Variants of a minibinder against a clostridial BrnT family toxin

The target was a BrnT family toxin from Clostridia, possibly a single domain of the full protein. Its binding site combined an aromatic-rich N-terminal loop, the strand that follows, and a nearby helix with its trailing loop.

Target sequence: MFEFFDFDFSSVTFEWDEQKDRLNFIKHGIHFKTVAKVFLDPNKLIREDEEHPEELRYDILGMVGKVLFVVCAFKDENVVRLISARLATAIERARYEHGEDDFE

Starting binder, 74 residues: SNDHPLGDLTPANLRETIDAYLKLIEKVNGDEKRLESNIRNLESNIKWLAKGGTDVSELIAAKELAERYLAKFQ

In silico complex, binder last:
């Protein structure tokens, strides 16, 4: 369930695997340095990613020119590890455009 | 290591962020919860960008506008 992104990220730093960044660019045309800009989007949404029970991950829907679907993990309170990023699907984009869950 | 700072912020990205906040604040000015959330996000953006030396004066003005709208609920 996507929710409005509402945490303090003023002290956040970003990290990623350089090989994963290169593979993400090959597959999706998106570099992770571009993806960090999604945190500037006032309309960004977040949910816990339940696909990986062995590691707490989050899905973020946010705009950087186009709506992106971003997978990340939060490490050590103020580090965000970027794992993958792609363009949002039509359904995900519609979800982003409607905002919080109570607006479905 | 893999600890990369946010490095590619351009003046256009800043302009887009400011415009997005102003548009959102006007859209949700009757929604106390959304205004409070926007103010918190603006505070984070302001602190983050100020550390990098970005002129945050317009984001501060957007935050003040949202606070004026929020005051109607208090």
């Amino acid at each position: 369930m996507f929710e409005f992104f509402d945490f303090d990220f003023s002290s956040v730093t970003f990290e990623w695997d350089e090989q994963k960044d290169r593979l993400n660019f090959i597959k999706h045309g998106i570099h992770f340095k571009t993806v960090a800009k999604v945190f500037l989007d006032p309309n960004k949404l977040i949910r816990e990613d339940e696909e990986h029970p062995e590691e707490l991950r989050y899905d973020i829907l946010g705009m950087v020119g186009k709506v992106l679907f971003v997978v990340c993990a939060f490490k050590d309170e103020n580090v965000v590890r970027l794992i993958s990023a792609r363009l949002a699907t039509a359904i995900e984009r519609a979800r982003y455009e409607h905002g919080e869950d109570d607006f479905e | 290591s893999n600890d990369h700072p946010l490095g590619d912020l351009t003046p256009a990205n800043l302009r887009e962020t400011i415009d997005a906040y102003l548009k959102l604040i006007e859209k949700v000015n009757g929604d106390e919860k959304r205004l409070e959330s926007n103010i918190r996000n603006l505070e984070s953006n302001i602190k983050w960008l100020a550390k990098g030396g970005t002129d945050v004066s317009e984001l501060i003005a957007a935050k003040e506008l949202a606070e004026r709208y929020l005051a109607k609920f208090q």

The binder's opening loop lay along target F14 and W16, its first helix covered target L40 and P42, and its second helix followed the target loop from F4 to S10. All structures and binding outcomes here were computed, not measured. Each variant was built on the running best and compared with it.

The first variant was L9->V/N13->E. Binder L9, in the opening loop, rested on target L40, while N13 in the first helix only grazed target K37. Here the edits raised predicted binding, and the variant became the running best. The valine kept the leucine's contact, and the glutamate formed a salt bridge with target K37. That charge pair was the likelier contributor, although neither edit was tested alone.

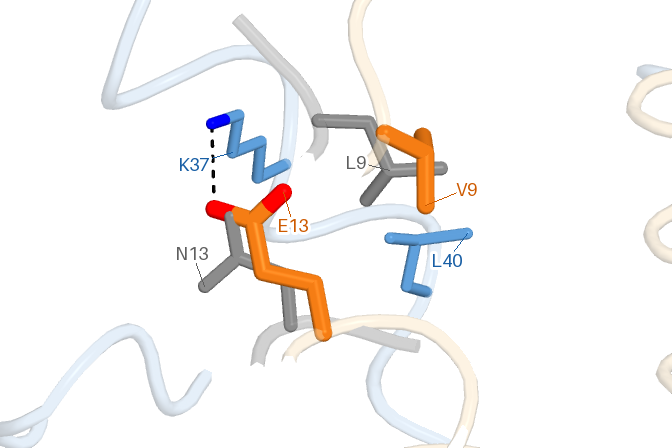
L9->V/N13->E beside target K37 and L40, with old side chains gray, new ones orange and target residues blue. These views use one predicted model apiece and draw its polar contacts as dashes; the text follows the consensus of the predictions, so the two can differ.

Next came H4->L/S37->Y. Binder H4 made a main-chain hydrogen bond with target F14, lay against F14 and W16, and hydrogen-bonded to target E18; S37, in the second helix, skimmed target F4 and D6. For predicted binding, the pair was harmful and was dropped. The leucine kept the main-chain bond but lost the one to E18. The tyrosine bonded to the backbone of target F5, while binder N41 stopped doing so. Either loss could have mattered.

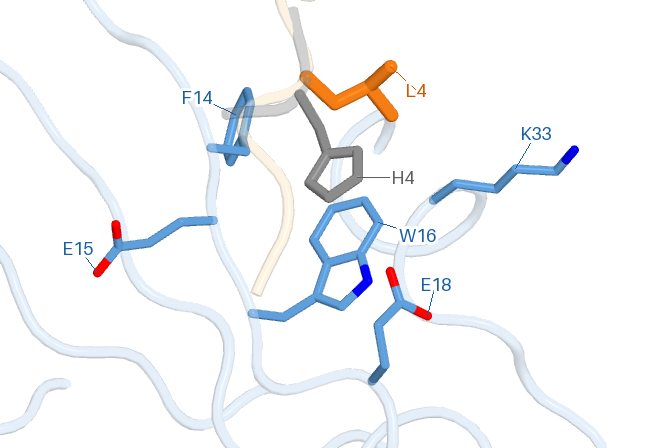
H4->L with target F14, E15, W16, E18 and K33.

L24->M/R40->H changed a first-helix leucine seated on target P42 and a second-helix arginine salt-bridged to target D6. In silico, the edits lowered affinity, so they were not kept. The methionine touched target N43 instead, and the histidine offered D6 only a hydrogen bond. Being shorter and mostly uncharged, histidine was plausibly a poorer partner for the aspartate.

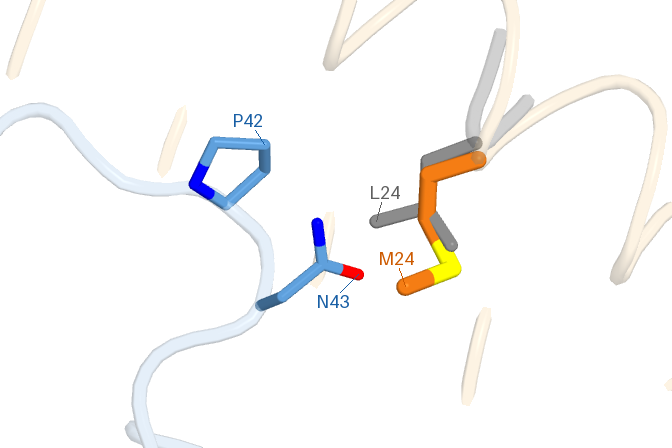
L24->M near target P42 and N43.

In D3->R/I18->T, the loop aspartate had lightly brushed target T13 and F14, and the first-helix isoleucine had no lasting target contact. The model marked this as probably a better binder, and both edits were carried forward. The arginine paired with target E15 and leaned on target V79, while the threonine stayed out of the interface. Replacing a negative charge with a positive one beside a glutamate seemed the simplest explanation.

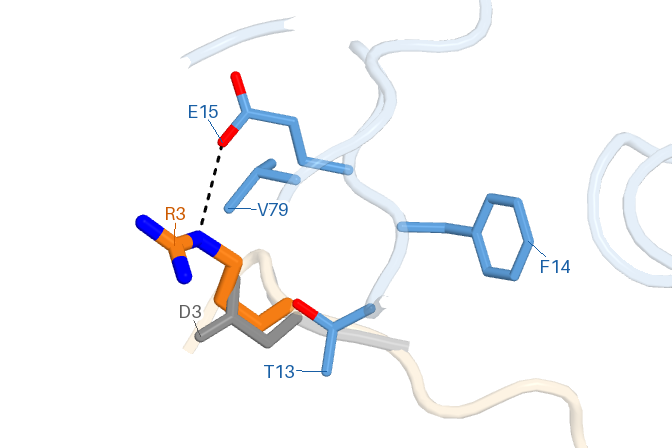
D3->R with target T13, F14, E15 and V79.

H4->F/E13->A replaced the histidine lying on target F14 and W16 and the glutamate paired with target K37. Placed in the running best, these edits shifted predicted binding unfavorably. The phenylalanine reached further, to target K33 and A36, but the salt bridge vanished, the binder moved, and its L6 left target A36, K37 and L40. The ring's extra contacts apparently did not make up for those losses.

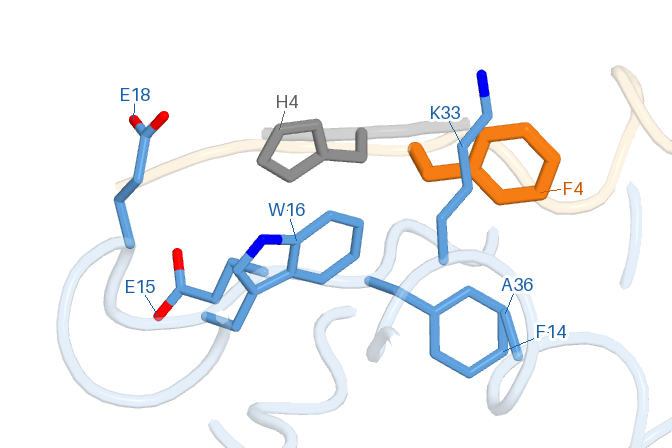
H4->F among target F14, E15, W16, E18, K33 and A36.

The next case modeled was N2->S/E16->R. Binder N2 hovered at the edge of target F14 to W16, while first-helix E16 touched target M63 and V64 and bonded to the backbone of G65. Predicted binding appeared essentially unaffected, and the running best stood. The serine remained peripheral and the arginine scarcely reached target G65, suggesting that the glutamate's contacts were dispensable here.

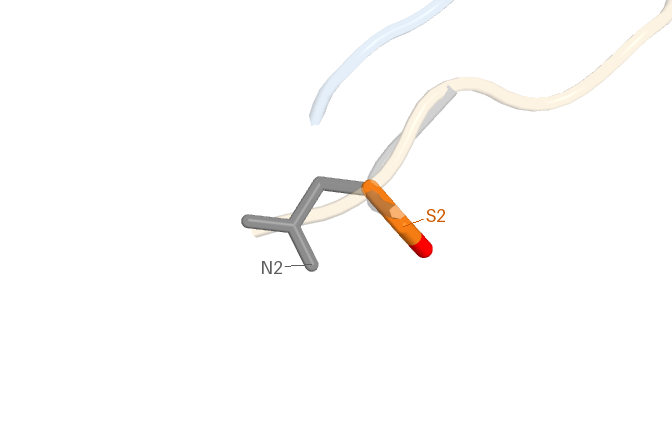
N2->S, with no target residue close enough to be drawn.

H4->W/E13->W put tryptophans in place of the histidine on target F14 and W16 and the glutamate on target K37. Here the edits lowered predicted binding sharply. Both rings found target surface, but the main-chain bond to F14 and the salt bridge were gone. The binder again shifted, and its L6 came off the target helix. The pair was probably too bulky for the original seating.

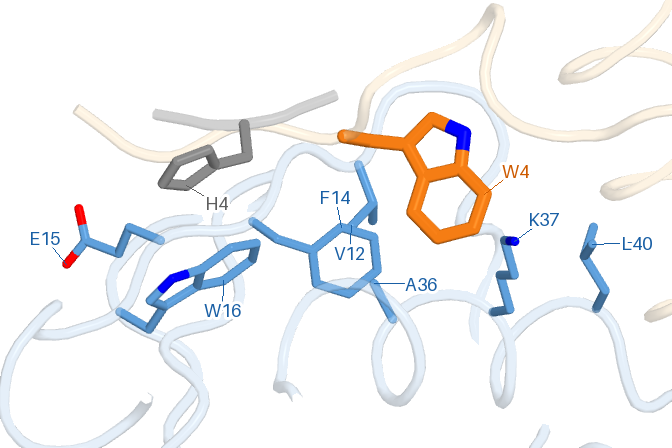
H4->W with target V12, F14, E15, W16, A36, K37 and L40.

E16->R/Y21->F altered two first-helix residues, the glutamate beside target M63 to G65 and the tyrosine on target P42. For binding, the combination was predicted to be harmful. The arginine held no stable contact, the phenylalanine stayed on the proline, and binder S44 lost two bonds to the target backbone. Since E16->R had been tolerated alongside N2->S, suspicion fell on the missing tyrosine hydroxyl, though it had no evident target partner.

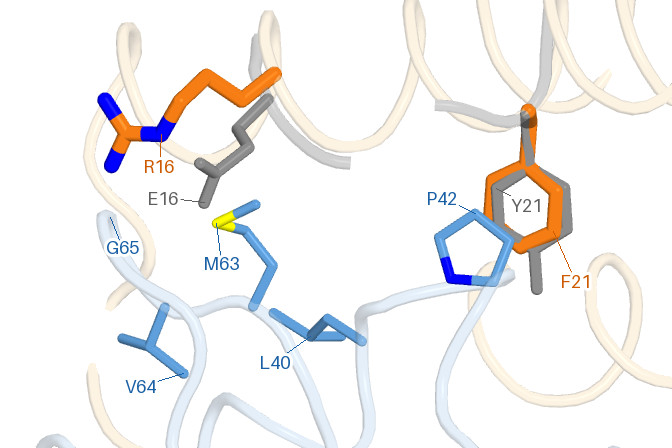
E16->R/Y21->F with target L40, P42, M63, V64 and G65.

N38->V/W48->V lay in the second helix. The asparagine had only just reached target P42, whereas the tryptophan spread over target F9, S10, F14, F39 and L40. In silico, the edits raised affinity, giving a new running best. Binder V38 had no persistent contact, V48 touched only target F9 and S10, and binder N45 regained contact with F9. A smaller side chain may have let the helix settle, but the contacts did not really explain the gain.

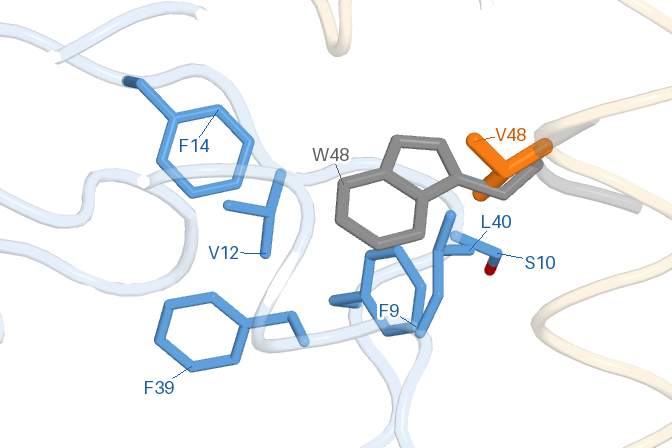
W48->V against target F9, S10, V12, F14, F39 and L40.

In D8->E/N45->S, binder D8 in the opening loop had bonded through its backbone to target K37, and second-helix N45 had touched target F9 and L40, bonding to the latter's backbone. By prediction this was probably a neutral change, and it was not adopted. Both new residues made only glancing contact, but binder N41 gained hydrogen bonds to target F5 and K44, perhaps balancing the losses.

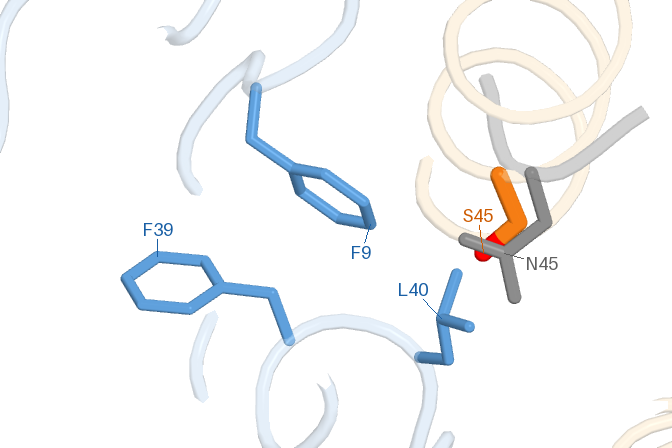
N45->S near target F9, F39 and L40.

Y21->D/R34->L replaced the tyrosine on target P42 and a second-helix arginine that then had no regular partner. Introduced into the running best, the pair shifted predicted binding very unfavorably. The aspartate still met the proline, and the leucine made no lasting contact. Aromatic rings stack well on proline, so a small, charged carboxylate was likely a poor substitute.

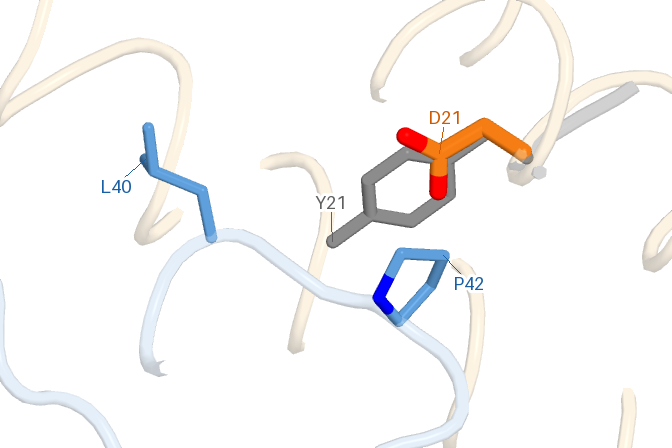
Y21->D beside target L40 and P42.

Modeled next was K47->W/V48->M, where the second-helix lysine had rested on target S10 and the valine on target F9 and S10. It appeared to leave computed binding about the same, so the running best stayed. The tryptophan moved to target S11, and the methionine reached target V12, F14 and F39. Hydrogen bonds lost at binder E16 and S44 may have offset the added hydrophobic contact.

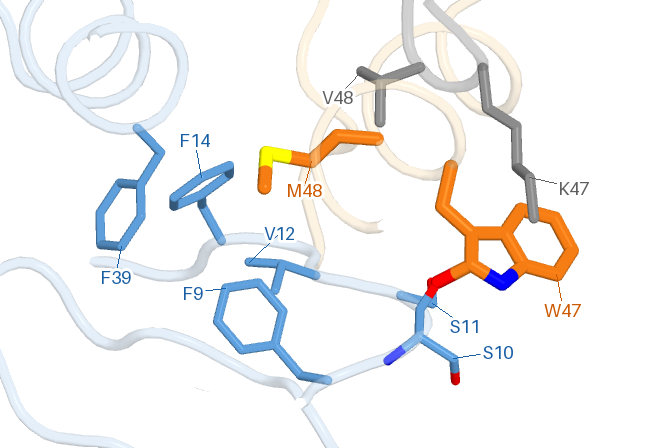
K47->W/V48->M with target F9, S10, S11, V12, F14 and F39.

E16->Q/V48->A neutralized the glutamate touching target M63 and G65 and trimmed the valine on target F9 and S10. Here the edits reduced predicted binding. The glutamine disengaged, the alanine hardly reached the target, and binder N45 lost its bond to the backbone of target L40. Several small losses may have added up.

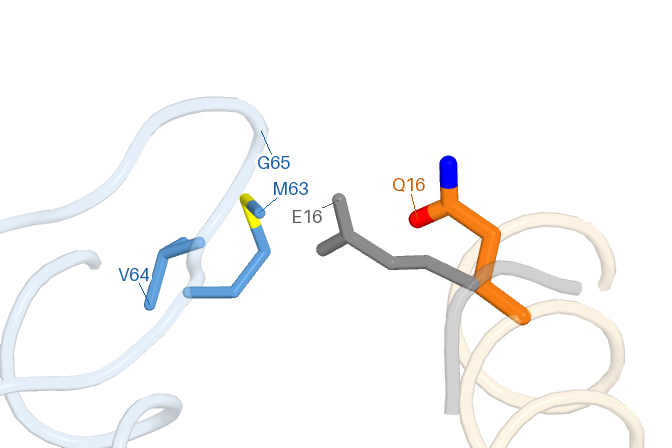
E16->Q near target M63, V64 and G65.

T18->I/N45->A restored the starting isoleucine at a position away from the target and removed the asparagine lying on target F9 and bonded to L40. For predicted binding this was beneficial, and the variant became the running best. The alanine kept contact with F9, and binder N41 bonded to target F5 and K44. Those bonds had also appeared with serine at position 45, without a gain, so alanine's nonpolar, helix-favoring character or the restored isoleucine may have made the difference.

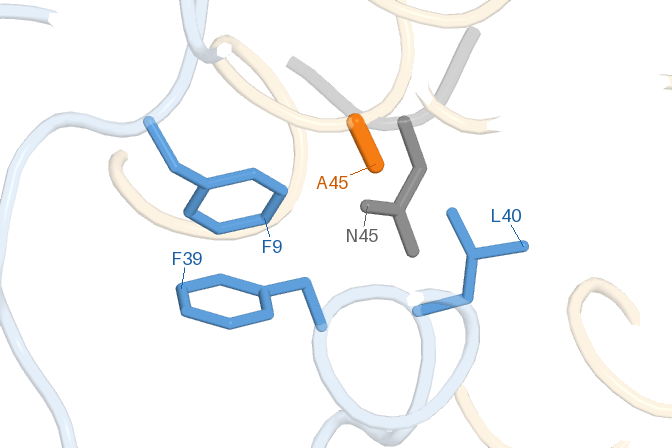
N45->A with target F9, F39 and L40.

N2->K/V48->A changed the asparagine at the fringe of target F14 and E15 and the valine on target F9. In silico, affinity was little altered, and the edits were left behind. The lysine stayed marginal, the alanine touched target S10, and binder L6 picked up target F9 and F39. That repacking may explain why alanine was tolerated in this setting.

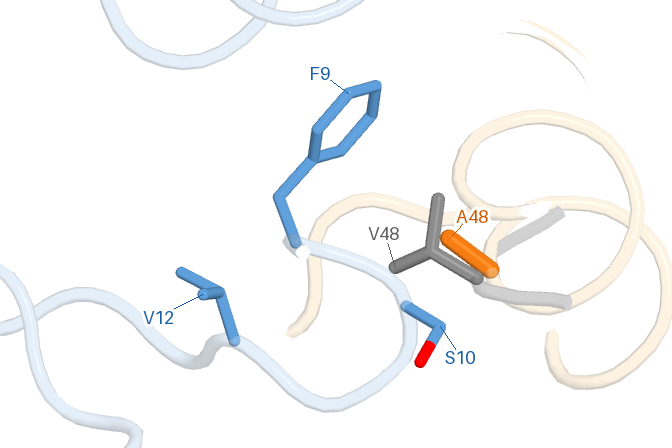
V48->A beside target F9, S10 and V12.

Y21->R/K47->Q exchanged the tyrosine on target P42 and the lysine on target S10. The model marked it as probably a far worse binder. The arginine lay along target P42 and N43, the glutamine nearly lost S10, and binder S44 gave up its bond to that serine's backbone. Loss of the tyrosine was again the leading suspect, especially as the lysine had been replaced before without a net cost.

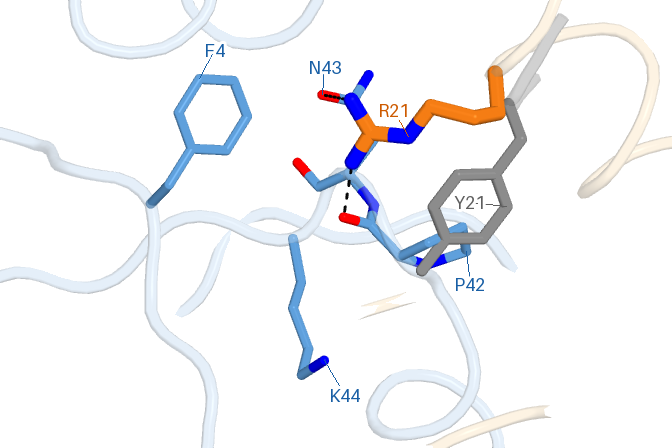
Y21->R with target F4, P42, N43 and K44, the old binder laid onto the new pose.

N2->K/R3->K replaced the asparagine skirting target F14 and E15 and the arginine engaging target E15 and V79. Placed in the running best, the edits left predicted binding about where it was and were not kept. Binder K2 remained peripheral, and K3 held V79 without the salt bridge. That bridge therefore seemed inessential, and a long, positive side chain may have sufficed.

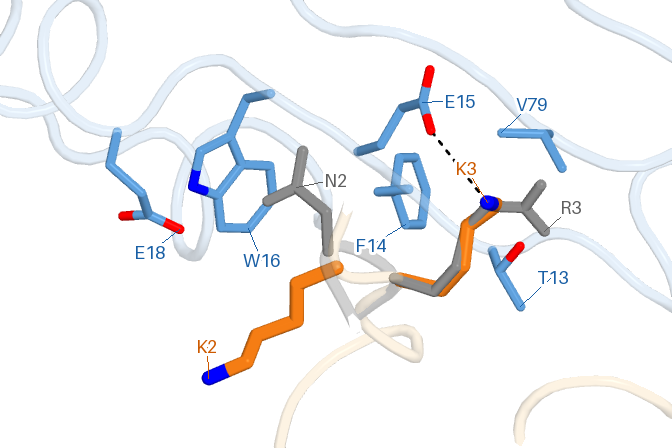
N2->K/R3->K with target T13, F14, E15, W16, E18 and V79.

The best design overall was the one reached with T18->I/N45->A. It differed from the start by D3->R/L9->V/N13->E/N38->V/N45->A/W48->V, ranked far above it in predicted binding, and had a confidently modeled interface.

Final sequence: SNRHPLGDVTPAELRETIDAYLKLIEKVNGDEKRLESVIRNLESAIKVLAKGGTDVSELIAAKELAERYLAKFQ

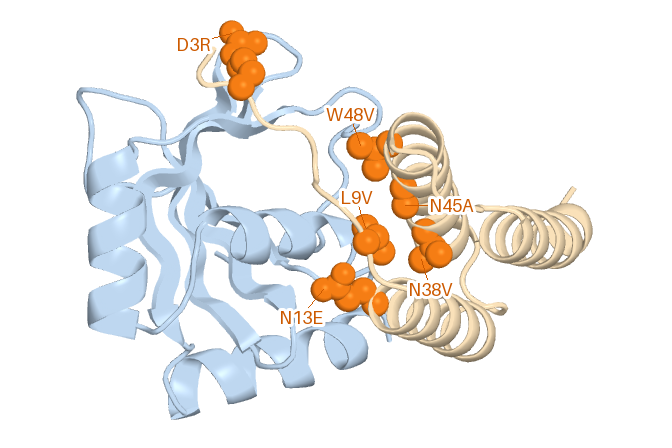
The whole final complex, with the target pale blue, the binder pale orange and side chains that differ from the start as orange spheres.

Because edits came in pairs, the preferences of single positions remained inferences. In the binder's opening loop, the predictions favored a long, positive residue at position 3 near target E15 and V79, histidine at 4 with its backbone bonded to target F14, and leucine at 6 against target F14, A36 and L40. In the first helix they favored glutamate at 13 opposite target K37, and tyrosine at 21 on target P42, flanked by binder A20 and L24.

Along the second helix, the favored design met the target's N-terminal loop with polar groups: binder R40 paired with target D6, binder N41 bonded to target F5 and K44, and binder S44 to target D8, F9 and S10. Beside target F9, modest nonpolar residues did well, alanine at binder position 45 and valine at 48, while binder L49 covered target L40. Binder positions 2 and 47 seemed more permissive. The predictions disfavored variants that put large hydrophobic residues at position 4, gave up the salt bridges at 13 or 40, or replaced the tyrosine at 21, above all with a charged side chain.